# Nanobody variants against a thioredoxin family protein

The target was a thioredoxin family protein from Alphaproteobacteria.

Target sequence: MLSACATTTAPQSHAPDAVPHAEGAIYDPSIDASAAVDAALAQAAADDKRVLLVMGANWCQDSRALASYLMEPALAAELDANFETVFVNVGLPQTGDGYNLDIAERFGVSPEGTPNVLLLNSEGELLNSQDNAVSWRNSASRTSADVLEVLQGWSAK

Starting nanobody, numbered sequentially along the chain: EVQLVESGGGVVQPGGSLRLSCAASGFIYGDDLFSWVRQAPGKGPEWVSAIDWDIGEKYYADSVKGRFTISRDNSKNTLYLQMNSLRPEDTALYYCAKDIVNSYGFTPDISSQGTLVTVSS

The two are predicted to dock like this:
Amino acid sequence: MLSACATTTAPQSHAPDAVPHAEGAIYDPSIDASAAVDAALAQAAADDKRVLLVMGANWCQDSRALASYLMEPALAAELDANFETVFVNVGLPQTGDGYNLDIAERFGVSPEGTPNVLLLNSEGELLNSQDNAVSWRNSASRTSADVLEVLQGWSAK
Amino acid sequence: EVQLVESGGGVVQPGGSLRLSCAASGFIYGDDLFSWVRQAPGKGPEWVSAIDWDIGEKYYADSVKGRFTISRDNSKNTLYLQMNSLRPEDTALYYCAKDIVNSYGFTPDISSQGTLVTVSS
């Protein structure tokens, strides 16, 4: 099934305050991100897969757009088949109140915006370059078809 | 489109407290980042704090961490900045703004009057 579950609400009555680590946050601030990345690398080695590290923020329109595309059935199937995927919350690097930024720097990427997408082999080497990783700050201007094509090219290796 | 109006500024002694309010008119869709920005006399805009409206995650400049608290009240469409332990260097015109932090950075484009906070003995 190709339909995305878009949350479409007519003029929104004000929702109750959400606690980021409790519900609905695709970039979950409550996880141990370093441990999750290490586990994904180990699993990727076991499965002969690559790691897709998606570093974003729940407030960020481009980070939300990317996550929404990746949840569409065709993209989710591609991720499940060919990648170990980790979502990491980076907070607000744009103004210096970011977190988990050391994880990106571990792989040679210096985030100054959101999102950043890192393609890693199972040994933790960056495969898509720093310039490509940071270019995903334009994710809302891409389409799900464009993103799927990128994933398919990345999985062919 | 959301319009924002600040209030609550005033004159206070060092060590004192103030609470700023920012009333929003129009609909807020829960995907917006709202910021407090201040501008001291003769200086450029300084980002102070931000909140993710839907998730409620809060962010602070190092200069205000532990002293200022950002919050919002969904039922009143209102953003707040509780300022404690005020110092003379907190003296500034304070603004609230939507979407001045985005995927690429902080790009202040302030179109409101702001509310003046003066911290002086």

All structures and binding effects described here were predicted by computation, and none was measured.

Variant 1. In the D54G variant, the predicted bond with the target was stronger than in the starting design. Neither Asp54 nor Gly54 of the binder kept a lasting contact with the target, but the binder shifted and its Trp47 gained packing against target Asp97. The benefit was presumably indirect, arising from a more flexible loop or the removal of a negative charge. This variant became the running best.

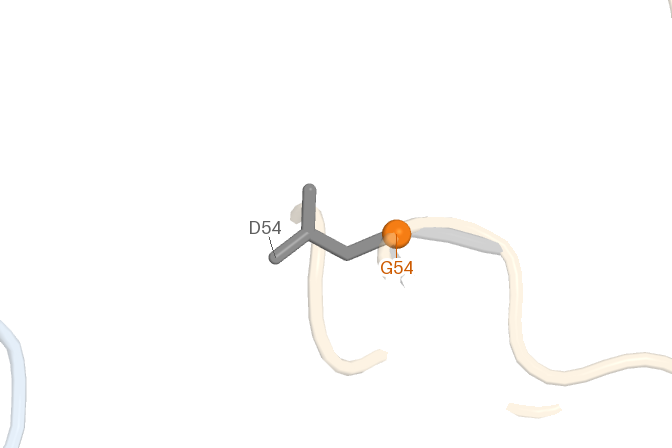
D54G, with the old binder laid onto the new pose, the old side chain gray and the new one orange; target residues, otherwise blue, are too distant to appear. These views use one predicted model apiece and draw its polar contacts as dashes; the text goes by what most predictions agree on, which may be fewer bonds.

Variant 2. F106T was likely a large setback, according to the prediction. The binder's Phe106 had rested against target Thr95, whereas the smaller, more polar threonine found no stable partner. The pose changed, and new contacts between binder Asp31 and target His14 did not compensate. Position 106 appeared to need a sizeable hydrophobic side chain, and Phe106 was kept.

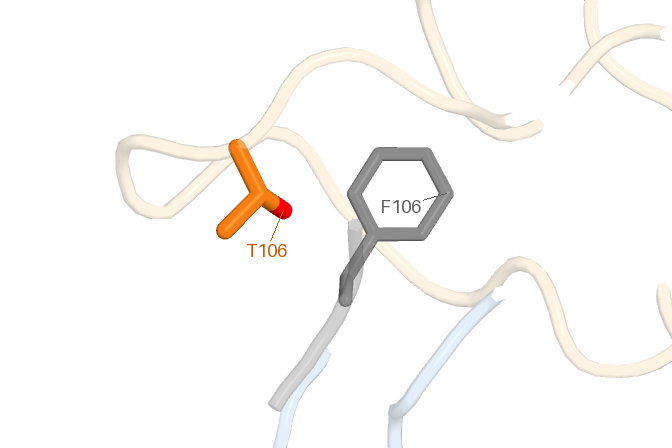
F106T, with the old binder laid onto the new pose and no target residue near enough to be drawn.

Variant 3. The D31Y change helped predicted binding. The binder's Asp31 had formed a salt bridge with target Arg64; tyrosine gave up the charge pairing but still lay against the arginine. The binder moved, and its Asp52 ceased to pack against target Trp59. An aromatic ring offers an arginine a broad surface, which may have been worth more than a salt bridge competing with water. Tyr31 was carried forward.

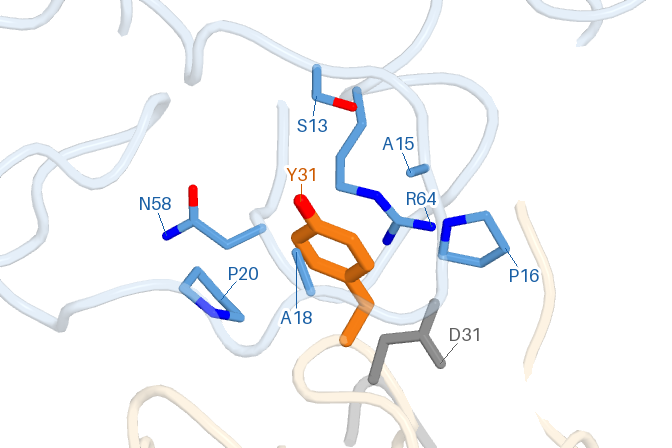
D31Y, shown with target residues including Pro20, Asn58 and Arg64.

Variant 4. With V101A and N102T, the modelled hold of the binder on the target loosened greatly. The binder's Val101 had touched target Trp59, Leu92 and Gln94, while alanine reached only Trp59. Position 102 kept its backbone hydrogen bond to target Gln94, but the pose shifted and binder Tyr59 parted from target Asp97. Lost nonpolar packing was a plausible cause, although the two replacements were not separated. Neither was kept.

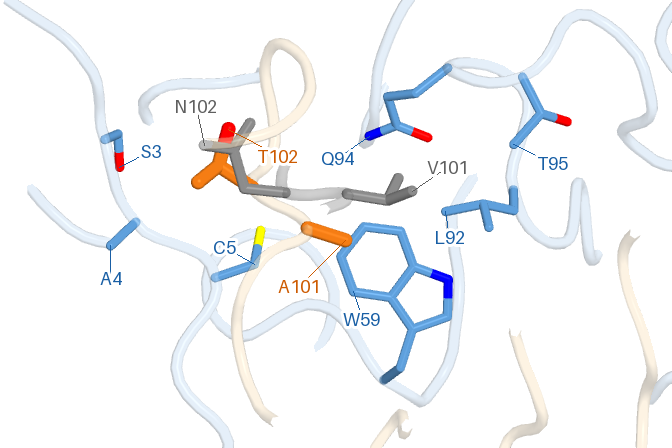
V101A and N102T, shown with target residues including Trp59, Leu92 and Gln94.

Variant 5. Bearing Y59F and F106L, the binder was predicted to bind with essentially unchanged strength. Its Phe59 retained the contacts with target Gly91, Leu92, Asp97 and Tyr99, though not Trp59, and its Leu106 met target Thr95 as phenylalanine had. This suggested that the hydroxyl at 59 was dispensable and that leucine supplied the hydrophobic bulk threonine had lacked. The running best stood.

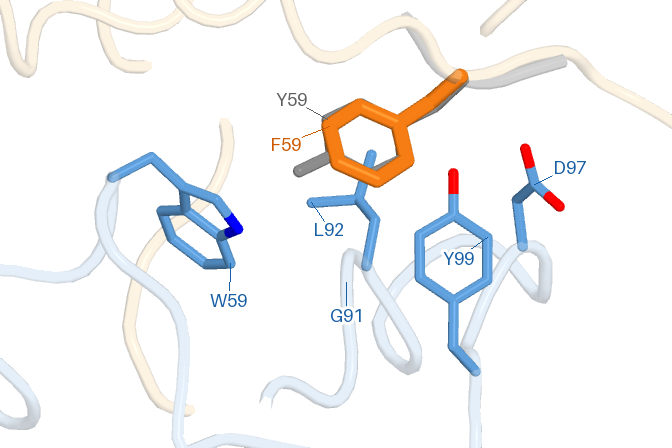
Y59F, shown with target Trp59, Gly91, Leu92, Asp97 and Tyr99.

Variant 6. In the variant combining V101A and Y104F, the computed bond was far weaker than in the running best. The binder could not be placed reliably, so its new contacts were unknown. The replacements shortened the side chain that had met target Trp59, Leu92 and Gln94, and removed the hydroxyl from the ring beside target Arg137. Either could have contributed, and both were dropped.

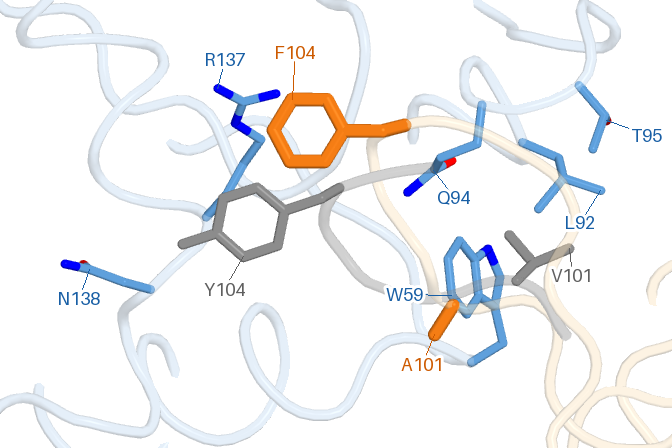
V101A and Y104F, laid onto the earlier pose near target Trp59, Leu92, Gln94 and Arg137.

Variant 7. G30Y together with Y59F was likely an improvement in modelled binding. The binder's Gly30 had made no persistent contact, and Tyr30 only grazed target Glu23 and Gly24. Its Phe59 lay against target Trp59, Gly91, Leu92 and Asp97, but no longer Tyr99. Target Asn58 gained packing from binder Tyr31 and lost a hydrogen bond from binder Glu57. These small exchanges did not clearly explain the gain. Both replacements entered the running best.

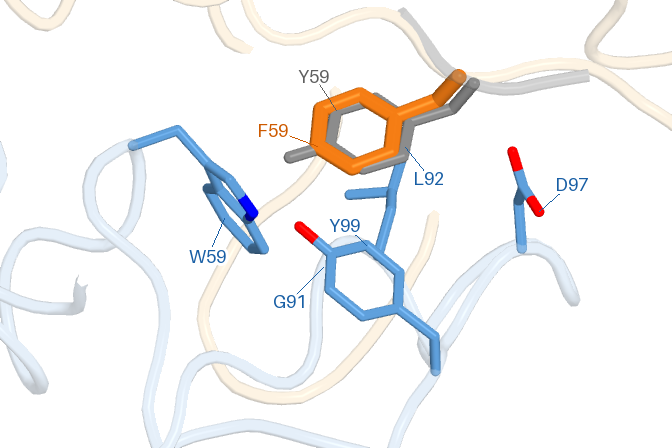
Y59F, with target Trp59, Gly91, Leu92, Asp97 and Tyr99 around it.

Variant 8. The L33Y change hurt predicted binding severely. The binder's Leu33 had sat against target Trp59, and with tyrosine no dependable arrangement of the complex emerged. A longer, rigid ring with a polar tip may not have fitted the space beside the tryptophan. Leu33 was retained.

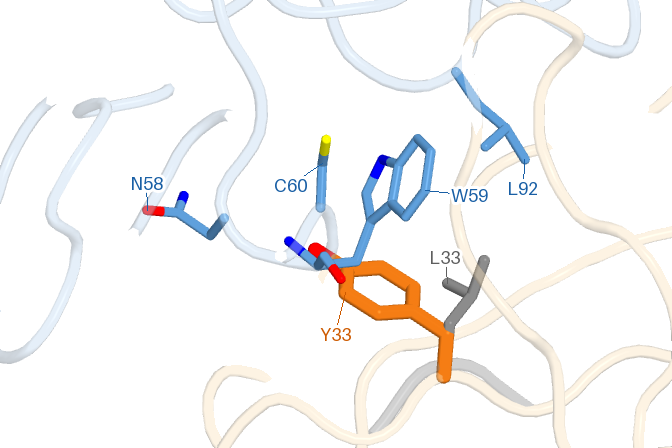
L33Y, laid onto the earlier pose near target Asn58, Trp59, Cys60 and Leu92.

Variant 9. With F59Y and V101A, the predicted hold on the target loosened. The binder's Tyr59 exchanged contact with target Trp59 for contact with target Tyr99, and its Ala101 again fell short of target Leu92 and Gln94. Binder Glu57 also lost its hydrogen bond to target Asn89. Added packing around target Glu23 and Gly24 did not make up the difference, and the pair was set aside.

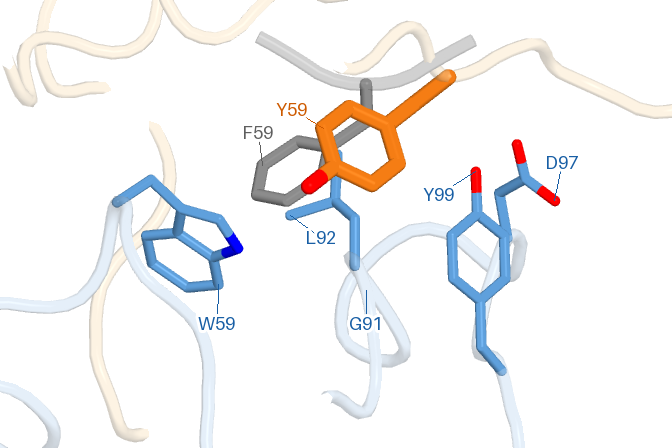
F59Y, shown with target Trp59, Gly91, Leu92, Asp97 and Tyr99.

Variant 10. Bearing F59Y alone, the binder was expected to bind about as strongly as the running best. Either ring covered target Gly91, Leu92 and Asp97, with phenylalanine also reaching target Trp59 and tyrosine reaching target Tyr99. This equivalence pointed to V101A as the source of the loss in variant 9, and to G30Y, despite its faint contacts, as the source of the gain in variant 7. Phe59 stayed.

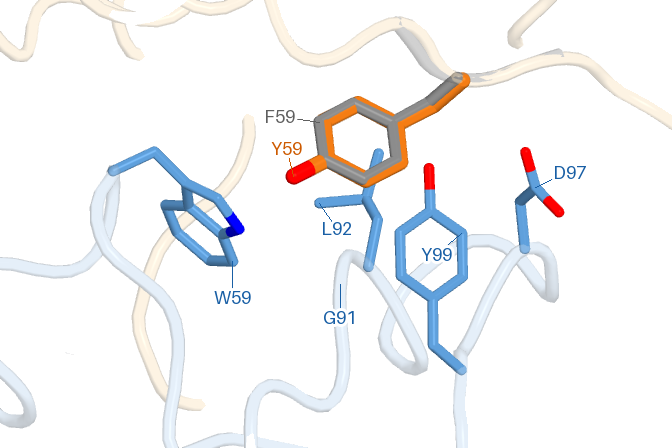
F59Y as a single replacement, beside target Trp59, Gly91, Leu92, Asp97 and Tyr99.

Variant 11. In the variant carrying N102W and Y104Q, the predicted bond was much weaker than in the running best. The binder's Trp102 spread over target Leu92, Gln94 and Thr95, but the backbone hydrogen bond to Gln94 disappeared, and binder Gln104 failed to hold target Arg137. In the shifted pose, binder Val101 left target Trp59 and Gln94, and binder Ser103 lost its hydrogen bond to target Asp62. The new packing seemed to come at the expense of the whole loop's fit. Neither replacement was kept.

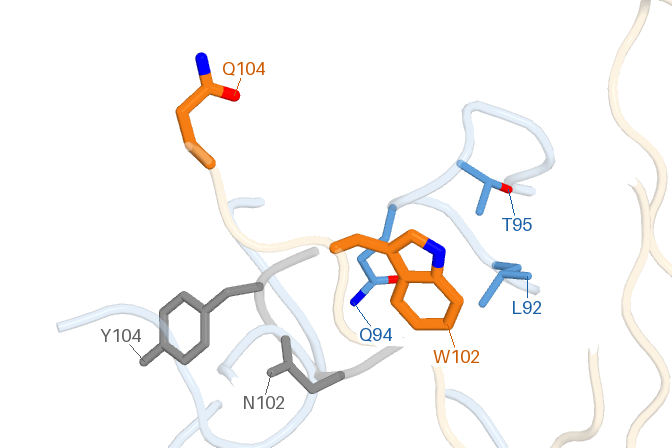
N102W and Y104Q near target Leu92, Gln94 and Thr95, with the old binder laid onto the new pose.

Variant 12. E57V was likely a major setback for computed binding. The binder's Glu57 had lain against target Pro29 and formed hydrogen bonds with target Asn89 and Tyr99; the valine variant yielded no trustworthy pose. Valine is shorter and its side chain cannot accept hydrogen bonds, so the loss of these polar links was the probable cause. Glu57 remained.

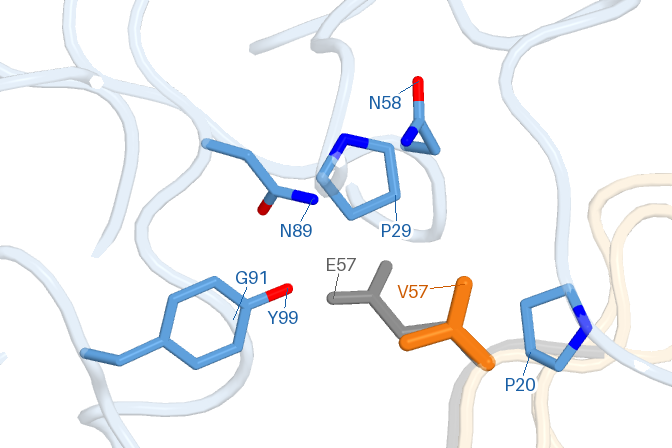
E57V, laid onto the earlier pose near target Pro29, Asn58, Asn89 and Tyr99.

Variant 13. The D52R change hurt modelled binding badly. The binder's Asp52 had only brushed target Asn58 and Trp59, yet with arginine the complex could not be modelled with confidence. Sparse contact did not necessarily mean spare room: the long side chain may have crowded the interface, or the reversed charge may have disturbed the binder's own loop. Asp52 was kept.

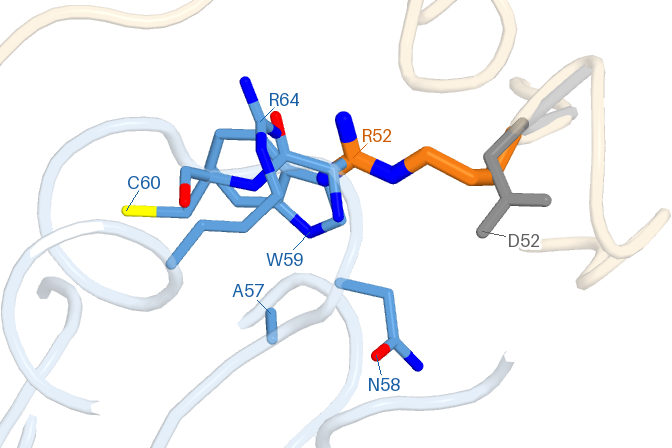
D52R, laid onto the earlier pose near target Asn58, Trp59 and Arg64.

Variant 14. With V101I, the predicted hold on the target was about the same. Isoleucine preserved the contacts with target Trp59, Leu92 and Gln94 and added Thr95, while binder Phe106 lost its contact with that same threonine. The extra carbon thus seemed to redistribute packing more than increase it. Val101 stayed in the running best.

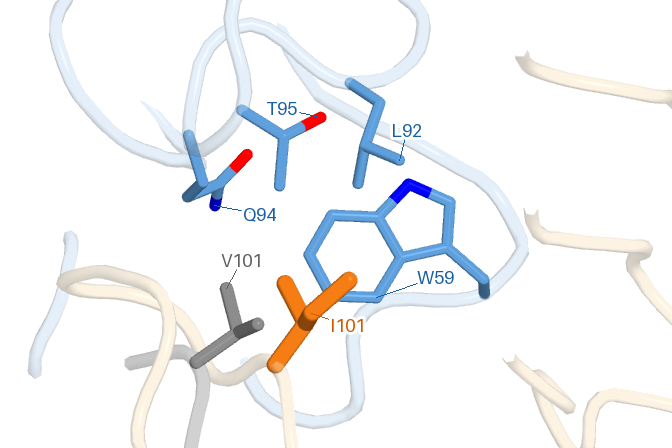
V101I, shown with target Trp59, Leu92, Gln94 and Thr95.

Variant 15. Bearing L33F and Y104E, the binder was predicted to bind far less strongly. Its Leu33 and Tyr104 had rested on target Trp59 and Arg137, respectively, and no reliable placement was found once they were replaced. The result echoed that of the other aromatic residue at 33, although the lost ring at 104 could also have mattered. Both replacements were discarded.

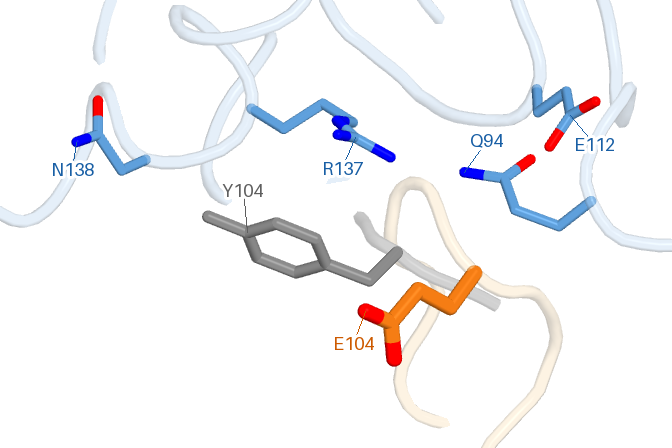
Y104E, laid onto the earlier pose near target Gln94, Glu112, Arg137 and Asn138.

Variant 16. In the variant pairing L33I with F59Y, the modelled bond was far weaker than in the running best. The binder's Ile33 still touched target Trp59, and its Tyr59 added a hydrogen bond to the backbone of target Leu92. However, the pose moved, and binder Trp47, Ile55 and Ser103 lost interactions with target Leu92, Ala25 and Asp62, respectively. Since F59Y alone had been neutral, isoleucine was implicated, perhaps because it branches closer to the backbone than leucine. The running best was unchanged.

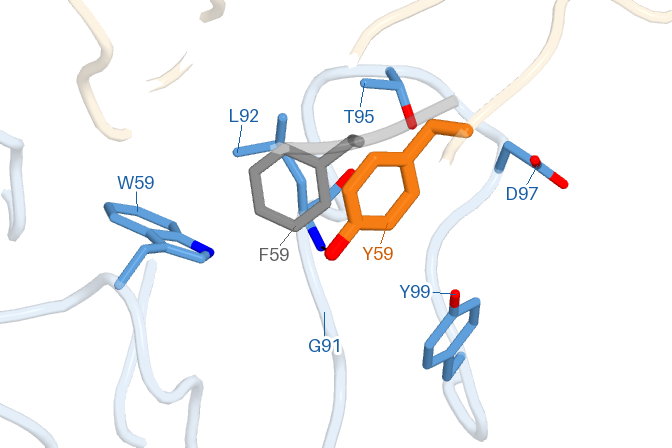
F59Y, shown with target Trp59, Gly91, Leu92, Thr95, Asp97 and Tyr99.

Variant 17. I55S with Y104E was likely a large setback for predicted binding. The binder's Ile55 had packed against target Ala25 and Asn58, and serine held neither. Its Glu104 formed a salt bridge with target Arg137, while its Ser103 traded a hydrogen bond to the backbone of target Thr114 for one to that of Arg137. The new charge pair did not rescue the variant, and the loss could not be assigned to either replacement alone. Neither was adopted.

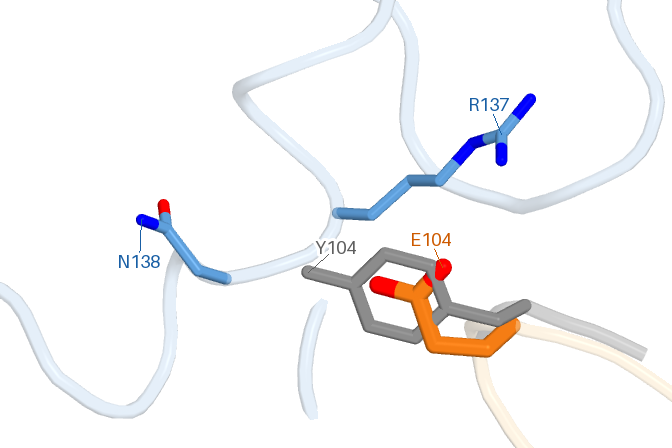
Y104E, shown with target Arg137 and Asn138.

Variant 18. The A50K and F59R changes hurt computed binding greatly. The binder's Ala50 had lain just within reach of target Leu92, and its Phe59 had covered that leucine along with target Trp59, Gly91 and Asp97. No credible pose remained. Two long, positive side chains were probably hard to bury against this largely nonpolar patch, even with Asp97 nearby. Both were rejected.

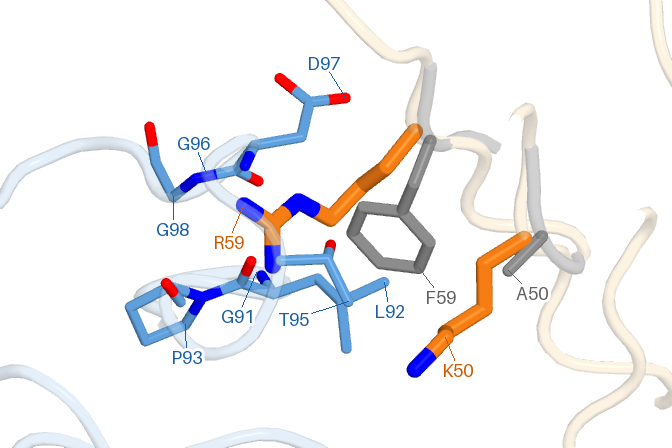
A50K and F59R, laid onto the earlier pose near target Gly91, Leu92, Thr95 and Asp97.

The best design overall was variant 7, which carried G30Y, D31Y, D54G and Y59F. It was predicted to bind far better than the starting nanobody, and its interface was modelled with confidence.

Final sequence: EVQLVESGGGVVQPGGSLRLSCAASGFIYYYDLFSWVRQAPGKGPEWVSAIDWGIGEKFYADSVKGRFTISRDNSKNTLYLQMNSLRPEDTALYYCAKDIVNSYGFTPDISSQGTLVTVSS

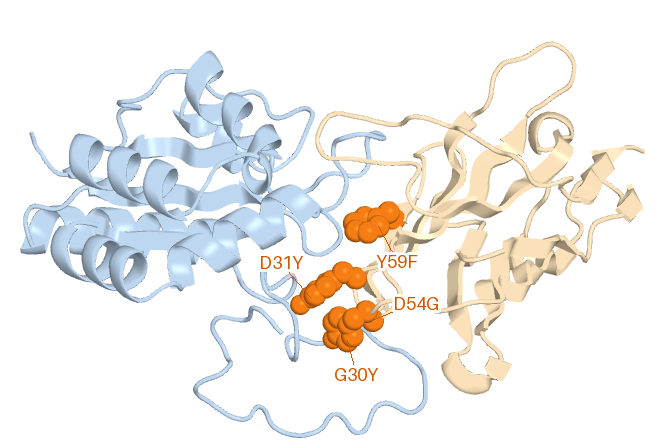
The whole final complex, with the target pale blue, the binder pale orange and the side chains that differ from the start as orange spheres.

The predictions favored a binder that covered target Trp59 and Leu92 with closely fitted hydrophobic side chains: leucine at 33, tryptophan at 47, phenylalanine or tyrosine at 59, and valine or isoleucine at 101. Around these, binder Ile55 met target Ala25 and Asn58, binder Tyr104 met target Arg137, and phenylalanine or leucine at 106 met target Thr95. The binder's polar anchors were Glu57 (to target Asn89 and Tyr99), Lys65 and the Tyr60 backbone (to target Asp97), the Asn102 backbone (to target Gln94) and Ser103 (to target Asp62, Gln94 and Thr114). The predicted gains came at the margins, from tyrosines at 30 and 31 and glycine at 54.

The predictions disfavored rings or isoleucine at binder position 33, alanine at 101, threonine at 106, valine at 57 and arginine at 52. They also disfavored the pairs that placed positive charges at 50 and 59 or replaced Ile55, Asn102 or Tyr104, although those effects were never isolated.